The target was the large ribosomal RNA subunit accumulation protein YceD from Oxalobacteraceae, or possibly one domain of it: MDAVLDDPGEFCRKNQQREGRVKVADLERLSVVCASKSGELQWAVTGRISPSGHSQLDLTVKGRIDLICQRCLEAFSFDLDSRAAIILAGSEEAADEIEDALDDDDPTEVIVGGEKIDILVLVEDEVLLTIPLSPRHDICPDTSRLVFGEKRESPFAVLKNLKTDGNKKN

The starting design was a 65-residue minibinder: QPFDIAYQARRPFSRQDIYDFLRFLMENMGMTAEEILEFLKKYWTPRLLRIAKRILKKIERELRQ

Predicted starting complex, target first:
Amino acid sequence: MDAVLDDPGEFCRKNQQREGRVKVADLERLSVVCASKSGELQWAVTGRISPSGHSQLDLTVKGRIDLICQRCLEAFSFDLDSRAAIILAGSEEAADEIEDALDDDDPTEVIVGGEKIDILVLVEDEVLLTIPLSPRHDICPDTSRLVFGEKRESPFAVLKNLKTDGNKKN
Amino acid sequence: QPFDIAYQARRPFSRQDIYDFLRFLMENMGMTAEEILEFLKKYWTPRLLRIAKRILKKIERELRQ
Repeated sequence: MDAVLDDPGEFCRKNQQREGRVKVADLERLSVVCASKSGELQWAVTGRISPSGHSQLDLTVKGRIDLICQRCLEAFSFDLDSRAAIILAGSEEAADEIEDALDDDDPTEVIVGGEKIDILVLVEDEVLLTIPLSPRHDICPDTSRLVFGEKRESPFAVLKNLKTDGNKKN
Repeated sequence: QPFDIAYQARRPFSRQDIYDFLRFLMENMGMTAEEILEFLKKYWTPRLLRIAKRILKKIERELRQ
């Protein structure tokens, strides 16, 4: 069975499950940031009705991807085992209402469910959301090339002092 | 070199990167939440846009304090 849910509401009402595999090379956005395009991810989606009565998808993504260590600049294998709970709303307004009722620290997501859902788009998003801010080996194999002295910051935290450089001159 | 917002919007993002990016756009570029979401429609999936909307609401609350 392919990775497209043609009727997500029915999938949830009937507590259906779907699983598959996808090559990193077939995920264009992820491939751009990986050290290599080799590798494969396992995904699974379960549909259910949440305790609050909403259609919900429970997504899991597992596997290994190759990333560039931000400490030593060598490639390394990054293990991922990620889960997301995603409520399907009938409209943007309904999604806003559901989301506004969630605690700020509740990791449950809400999206507007259309007629079809492409599971591989959700999988690729999940992997990208899971990549750490500064991916690094636990222990780097060659200390002579270490980026010395600090944790890496978000590139956008560094850029907060650039507020006038061309983007507001229009 | 000028900061290229379109290039940055195409990068992969952790949730912390998303927060920092959106905060930069609001504080340093002076964009409203509506302007940011409209710009990101060109680059981000509907799922990521919903995540962004939720984060922007949080940033707006923080900036009012």

The site combined an acidic surface, from the target's Glu92 to Glu126, with hydrophobic patches around its Leu129, Leu133, Phe156 and Leu159. The binder's fourth helix lay along the acidic surface, while its N-terminal segment and second helix met the hydrophobic loops. None of these binders was made or assayed, and all structures and binding effects were computed.

## Trial 1: L48F+I51R

In the binder's fourth helix, Leu48 lay against the target's Asp125 and Leu129, and Ile51 against Glu109 and Leu129. Relative to the starting design, L48F+I51R was predicted to strongly disfavor complex formation. Phe48 kept the old contacts, but Arg51 formed no salt bridge with the target's Glu109, and the binder's Arg15 lost its packing against Leu129. Added bulk or charge may have suited this leucine's surroundings poorly.

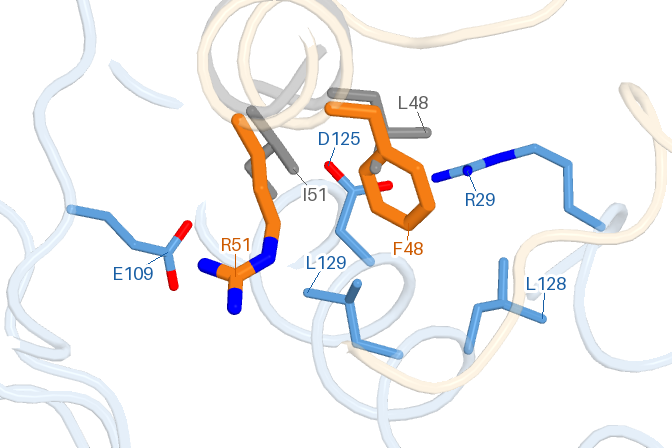
L48F+I51R beside the target's Glu109, Asp125 and Leu129, with old side chains in gray, new ones in orange and target residues in blue. Each close-up shows one of several predicted models, with close polar atoms joined by dashes; some don't hold up in repeat predictions, and the text doesn't count them.

## Trial 2: F24M+L48Q

The binder's Phe24, in the second helix, touched the target's Leu159 and Lys160, while Leu48 covered Asp125 and Leu129. Set against the running best, the F24M+L48Q variant was indistinguishable in predicted binding. Met24 held no lasting contact and Gln48 only grazed the target's Leu129. New hydrogen bonds from the binder's Arg11 and Ser14 to the target backbone may have compensated.

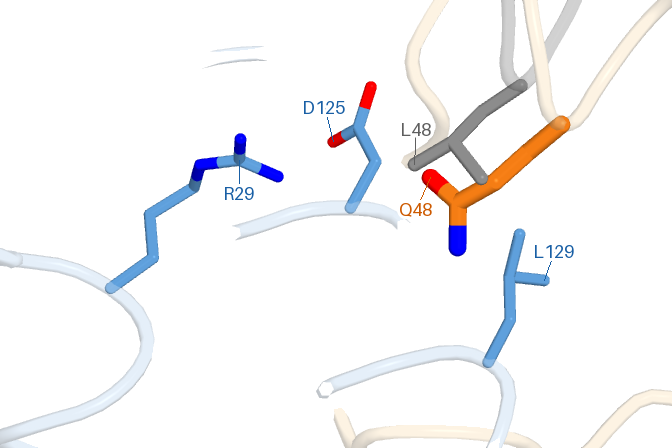
L48Q near the target's Asp125 and Leu129.

## Trial 3: M29W+I51H

The binder's Met29, in the second helix, had no persistent partner, whereas Ile51 met the target's Glu109 and Leu129. No effect on affinity was expected from M29W+I51H. Trp29 reached the target's Thr164, and His51 merely brushed Leu129. Either both changes mattered little or they offset each other.

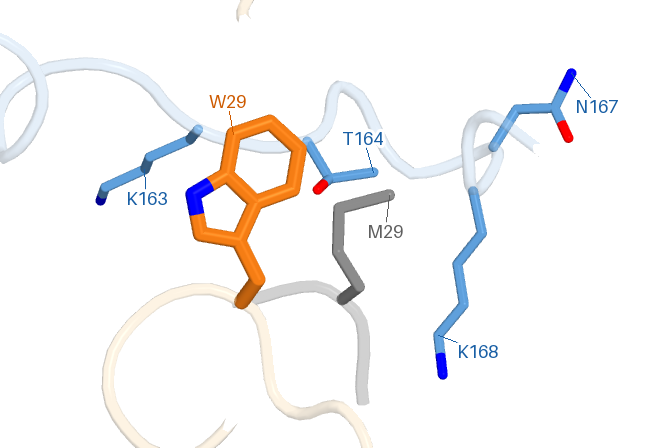
M29W near the target's Lys163, Thr164 and Asn167.

## Trial 4: M29N+R54L

The binder's Met29 was free of the target, but Arg54, in the fourth helix, touched the target's Glu99 and Leu102 and hydrogen-bonded to the backbone of Asp103, Asp106 and Thr108. With M29N+R54L, predicted binding held steady. Asn29 stayed free, and Leu54, unable to donate side-chain hydrogen bonds, retained only Glu99. The binder shifted and gained backbone bonds to the target's Val110 and Ile131, perhaps offsetting the loss.

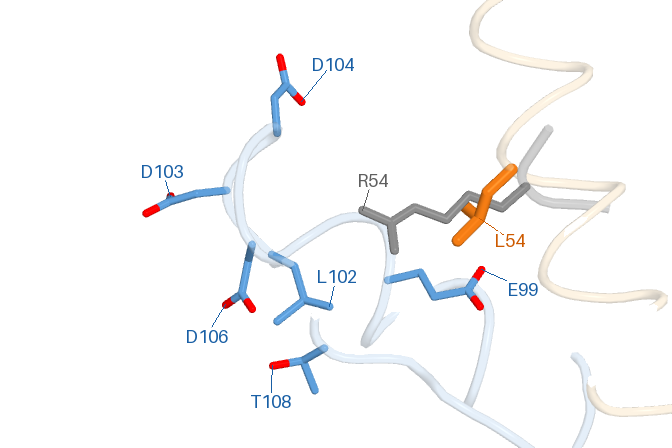
R54L beside the target's Glu99, Leu102, Asp103, Asp106 and Thr108.

## Trial 5: D20N+K57R

The binder's Asp20 rested on the target's Phe156, and Lys57 formed a salt bridge with Asp100. When D20N+K57R was introduced into the running best, modelled binding stayed level. The pose moved, Asn20 drew back from Phe156, and Arg57 bridged the target's Asp96 as well as Asp100. Either basic side chain seemed adequate at 57.

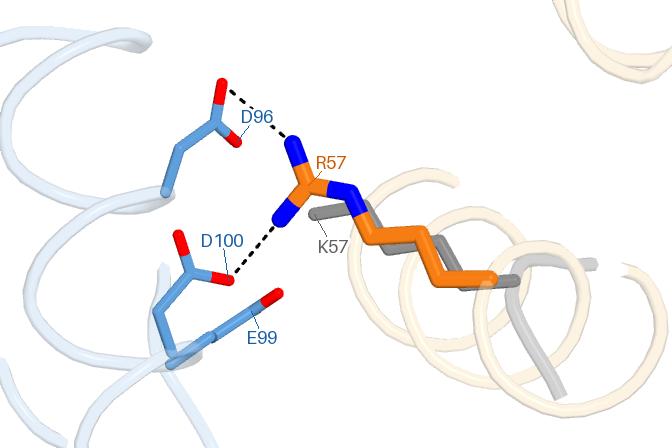
K57R near the target's Asp96, Glu99 and Asp100.

## Trial 6: F3Y+M29E+R47Y+R50Q

The binder's Phe3 touched the target's Phe156 and Leu159, while Met29 had no partner. In the fourth helix, Arg47 formed salt bridges with the target's Glu109 and Glu126, and Arg50 with Glu92, Asp96 and Glu99. Relative to the running best, F3Y+M29E+R47Y+R50Q was computed to disfavor complex formation sharply.

Tyr3 and Glu29 made no stable contact. Tyr47 packed broadly and hydrogen-bonded to the target's Glu126, while Gln50 exchanged the salt bridges for a hydrogen bond to Glu92. Removing positive charge opposite so acidic a surface was a likely cause.

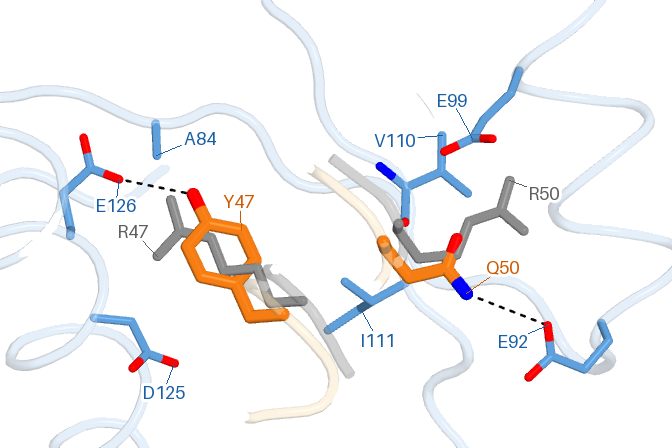
R47Y+R50Q among the target's Glu92, Glu99, Ile111 and Glu126.

## Trial 7: F3Y+I55R

The binder's Phe3, in the N-terminal loop, lay on the target's Phe156 and Leu159, and Ile55, in the fourth helix, had no regular contact. Compared with the running best, the F3Y+I55R variant was superior in predicted binding, and it was carried forward. Tyr3 touched the target's Leu159 and Leu162, and the binder's Ser14 gained a backbone hydrogen bond to Ile131. Arg55 found no fixed partner, though its charge may have complemented the acidic surface. Neither mutation could be credited alone.

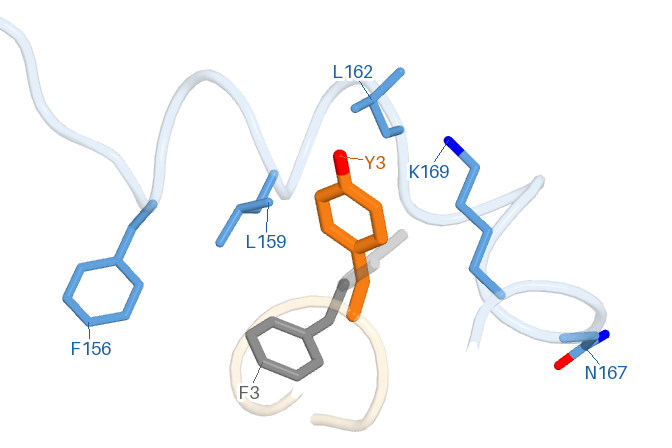
F3Y near the target's Phe156, Leu159 and Leu162.

## Trial 8: F13M+P46G+R47Y+L48I

The binder's Phe13 now skimmed the target's Leu128, Leu129 and Ile131, and Pro46 had no partner. Arg47 bridged the target's Glu109 and Glu126, and Leu48 met Asp125 and Leu129. The expected effect of F13M+P46G+R47Y+L48I on affinity was negligible.

Met13 remained marginal, Gly46 stayed free and Ile48 preserved the leucine's contacts. Tyr47 spread over the target's Ile86, Ile111 and Leu122, while the binder's Arg54 and Arg55 took over the pairing with Glu109, plausibly making up for the missing arginine.

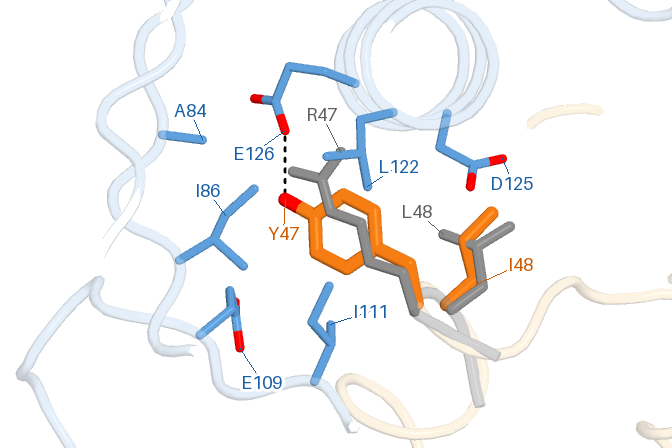
R47Y+L48I beside the target's Ile86, Ile111, Leu122, Asp125 and Glu126.

## Trial 9: D4E+R15Q+R50A+R61E

The binder's Asp4 grazed the target's Leu159. Arg15, in the second helix, paired with the target's Glu109 and Glu126, Arg50 with Glu92, Asp96 and Glu99, and Arg61 with Asp104. With D4E+R15Q+R50A+R61E, predicted binding weakened greatly.

Glu4 brushed the target's Val158, Gln15 kept only Leu129, Ala50 touched Ile111 and Glu61 had no partner. The salt bridges of all the replaced arginines vanished, again suggesting a need for positive charge.

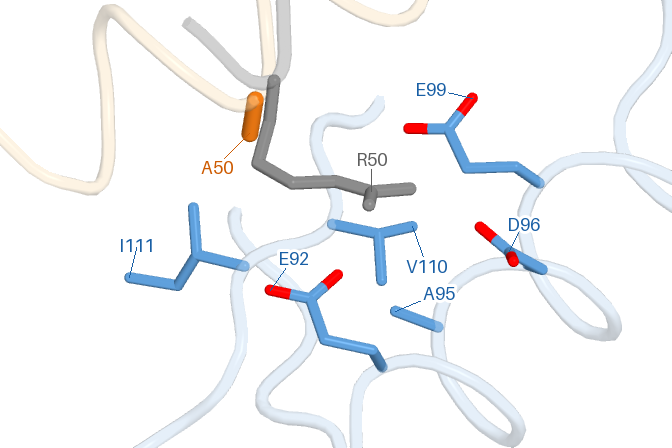
R50A facing the target's Glu92, Asp96, Glu99 and Ile111.

## Trial 10: D17K+F39L+Y43S+I51F

The binder's Asp17 lay against the target's Leu133 and hydrogen-bonded to its backbone, and Ile51 touched Glu109 and Leu129. Phe39 and Tyr43, in the third helix, were outside the interface. When D17K+F39L+Y43S+I51F entered the running best, computed binding declined.

Lys17 lost the hydrogen bond, as expected if the carboxylate had been its acceptor, and Phe51 lost the target's Leu129. Leu39 and Ser43 made no contact, although these smaller side chains could have loosened the binder's own fold.

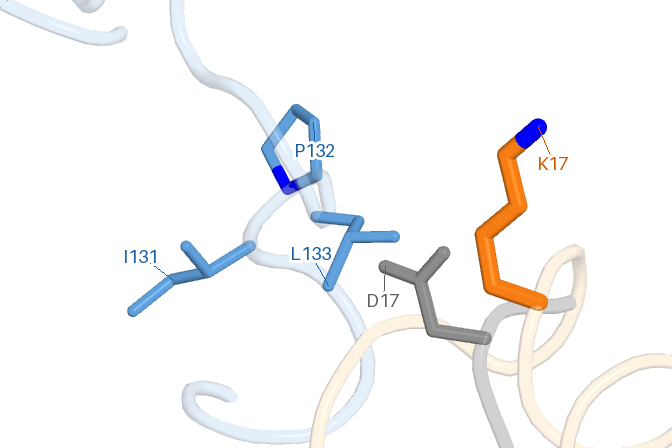
D17K beside the target's Ile131, Pro132 and Leu133.

## Trial 11: A6E+R47K+I51V+R54K

The binder's Ala6, in the first helix, had no partner. Arg47 bridged the target's Glu109 and Glu126, Ile51 met Glu109 and Leu129, and Arg54 bonded to the backbone of Asp103, Asp106 and Thr108. Relative to the running best, A6E+R47K+I51V+R54K was predicted to leave complex formation unaffected.

Glu6 stayed free, while Lys47 kept the bridge to the target's Glu109, Val51 the contact with Leu129 and Lys54 the bond to Asp106. Preserving charge and hydrophobic character apparently sufficed despite the sparser contacts.

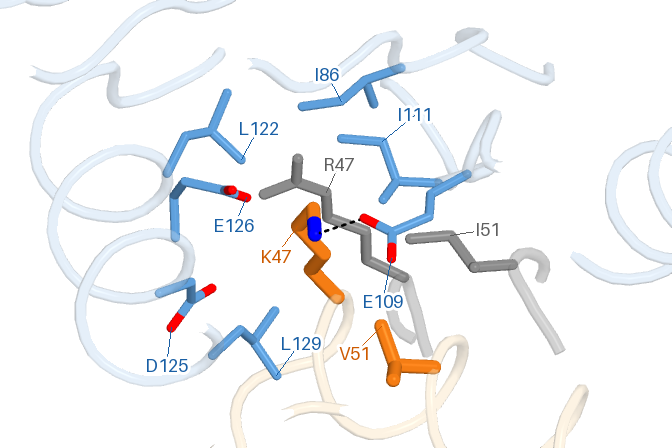
R47K+I51V near the target's Ile86, Glu109, Ile111 and Leu129.

## Trial 12: R11T+F13M+S14T+R47Y

In the loop before the binder's second helix, Arg11 touched the target's Leu133, Phe13 skimmed Leu128, Leu129 and Ile131, and Ser14 shared a backbone hydrogen bond with Ile131. Arg47 paired with the target's Glu109 and Glu126. Set against the running best, the R11T+F13M+S14T+R47Y variant was predicted to bind better, and it became the new running best.

Thr11 largely withdrew from the target's Leu133, Met13 settled against it, and Thr14 met Pro132. Tyr47 covered the target's Ile86, Ile111 and Leu122 and hydrogen-bonded to Glu126, while the binder's Arg54 and Arg55 paired with Glu109. Because F13M and R47Y had appeared in trial 8 without a gain, the benefit may have depended on the remodelled loop as a whole.

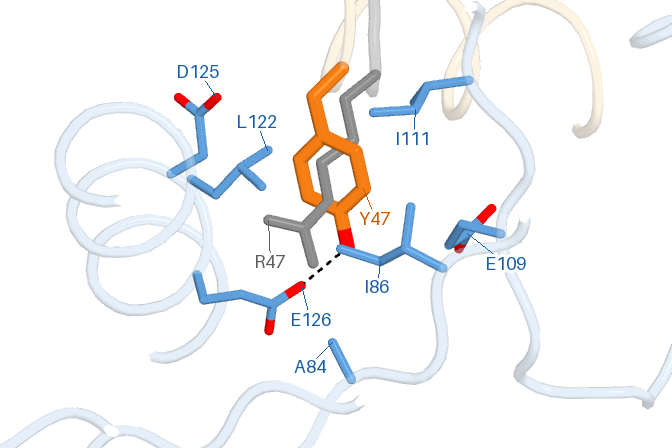
R47Y among the target's Ile86, Glu109, Ile111, Leu122 and Glu126.

## Trial 13: Y3R+D20N

The binder's Tyr3 touched the target's Leu159, and Asp20 touched Phe156. Y3R+D20N had no expected effect on affinity. Arg3 disengaged, while the similarly shaped Asn20 stayed on Phe156. Neither the ring at 3 nor the charge at 20 appeared essential.

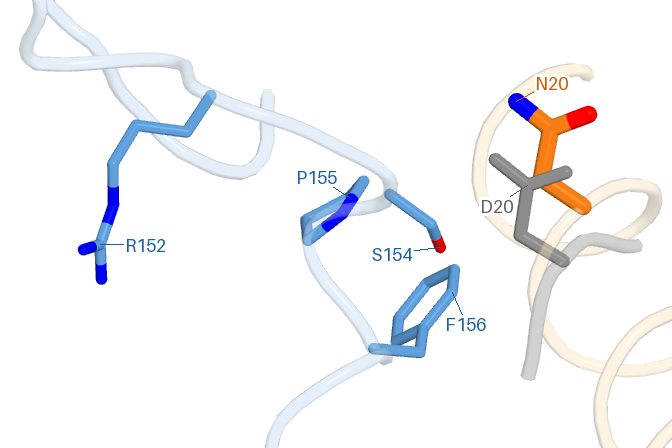
D20N near the target's Ser154, Pro155 and Phe156.

## Trial 14: Q8I+Y47R

The binder's Gln8, in the first helix, rested on the target's Phe156, and Tyr47 occupied the patch around Ile86, Ile111 and Glu126. With Q8I+Y47R, modelled binding was essentially unchanged. Ile8 kept Phe156, and Arg47 restored the salt bridges to the target's Glu109 and Glu126. This mixed patch seemed to accept either aromatic packing or charge pairing, arguing against tyrosine alone explaining trial 12.

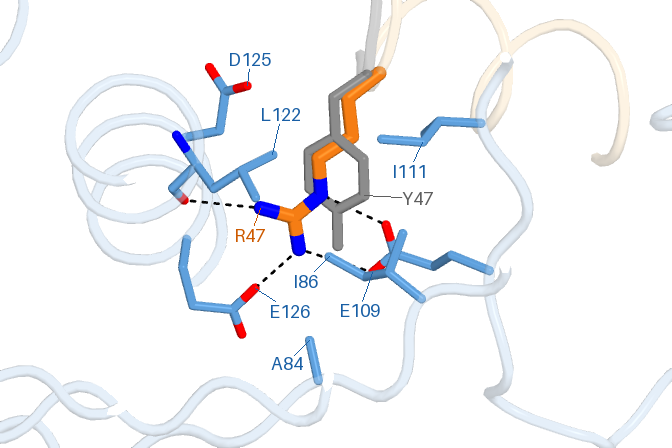
Y47R beside the target's Ile86, Glu109, Ile111 and Glu126.

## Trial 15: Q8L+R61H

The binder's Gln8 lay on the target's Phe156, and Arg61, late in the fourth helix, bridged Asp104. When Q8L+R61H was introduced into the running best, predicted binding held steady. Leu8 only brushed the target's Phe156 and Leu159, and His61 lost the salt bridge, which was therefore probably dispensable.

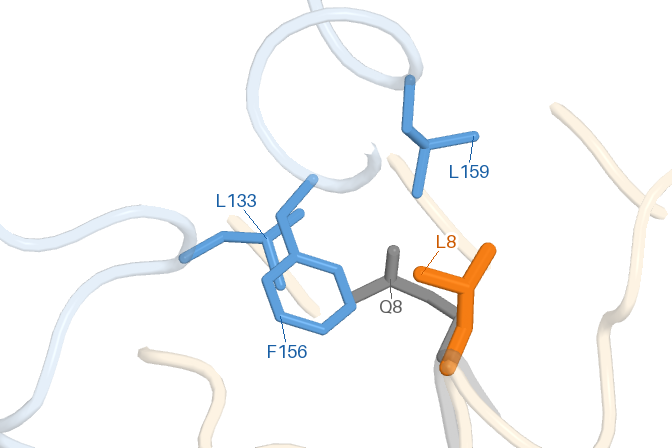
Q8L near the target's Leu133, Phe156 and Leu159.

## Trial 16: Q1I+R15E+R50N+R54W

The binder's Gln1 grazed the target's Lys168. Arg15 paired with the target's Glu109 and Glu126, Arg50 with Glu92, Asp96 and Glu99, and Arg54 with Glu109 and the nearby backbone. Relative to the running best, Q1I+R15E+R50N+R54W was predicted to disfavor complex formation severely. The binder could not be placed reliably, so its new contacts were unknown. Losing these arginines and setting a glutamate opposite acidic residues offered a plausible explanation.

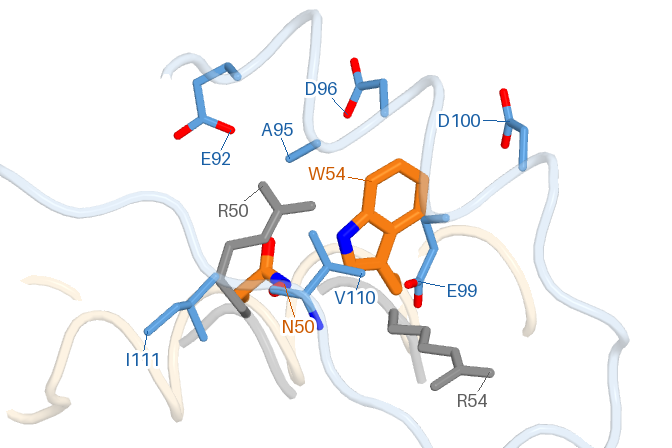
R50N+R54W with the target's Glu92, Asp96, Glu99 and Asp100.

## Trial 17: R15E+F21Y+F24I+R54L

The binder's Arg15 and Arg54 both bridged the target's Glu109, with Arg15 also reaching Glu126. Phe21 and Phe24 lay against the target's Phe156, and Phe24 also against Leu159. Compared with the running best, the R15E+F21Y+F24I+R54L variant was far inferior in predicted binding. Again, no dependable binding geometry emerged. Since R54L and a different replacement of Phe24 had been tolerated earlier, charge reversal at 15 was the leading suspect, though it was never isolated.

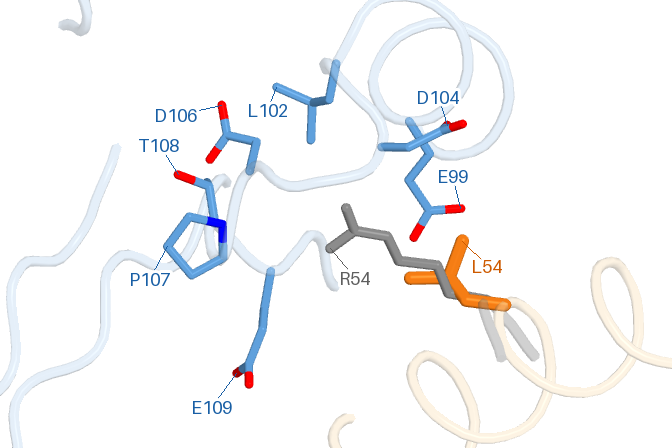
R54L with the target's Glu99, Leu102, Asp106 and Glu109.

## Trial 18: Q1M+D17L+T45S+L48G

The binder's Gln1 grazed the target's Lys168, and Asp17 bonded to the backbone of Leu133. Thr45 touched the target's Val121 and hydrogen-bonded to Asp125, while Leu48 covered Asp125 and Leu129. The expected effect of Q1M+D17L+T45S+L48G on affinity was detrimental.

Met1 and Gly48 held no contact, and Ser45 kept only its hydrogen bond. Leu17 reached the target's Pro155 and Phe156 but lost the backbone bond, as Lys17 had. That loss may have contributed, as may the thinner packing and glycine's tendency to destabilize helices.

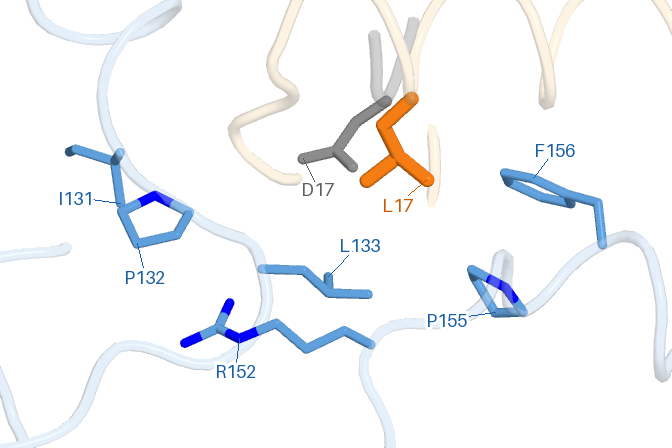
D17L near the target's Leu133, Pro155 and Phe156.

## The resulting design and the target's preferences

The best design overall came from trial 12 and carried F3Y+R11T+F13M+S14T+R47Y+I55R: QPYDIAYQARTPMTRQDIYDFLRFLMENMGMTAEEILEFLKKYWTPYLLRIAKRRLKKIERELRQ

Its interface was modelled with confidence, and its predicted binding was far better than that of the starting design.

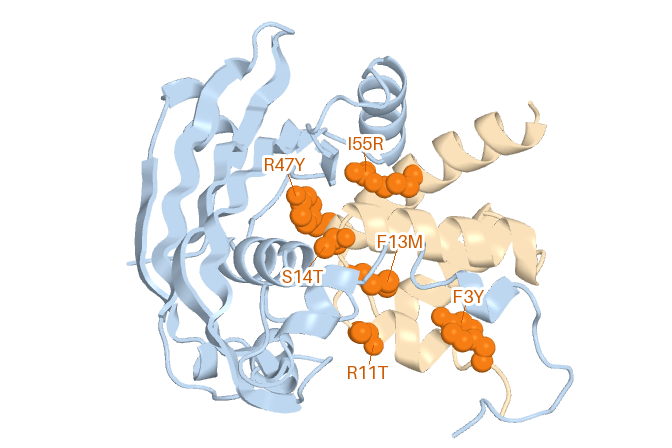
The whole final complex, with the target in pale blue, the binder in pale orange and side chains that differ from the start as orange spheres.

Although mutations were always tried in combination, the predictions most clearly favored arginine at binder position 15, facing the target's Glu109 and Glu126, and at 50, facing Glu92, Asp96 and Glu99. Every variant that replaced either fared far worse. Basic residues at 53, 54, 55, 57 and 61 extended this charge complementarity, though those at 54 and 61 could be spared. Position 47 accepted tyrosine, arginine or lysine.

The predictions also favored keeping the binder's Asp17 for its bond to the target's Leu133 backbone, with Met13 and Thr14 against Leu133 and Pro132. The binder's Phe21 and Phe24 covered the target's Phe156, while positions 3, 8 and 20 were permissive. Medium-sized aliphatic residues suited 48 and 51, where glutamine and histidine, respectively, were also tolerated. The changes to avoid, on these predictions, were phenylalanine or glycine at 48, arginine or phenylalanine at 51 and, above all, loss or reversal of positive charge at 15 and 50.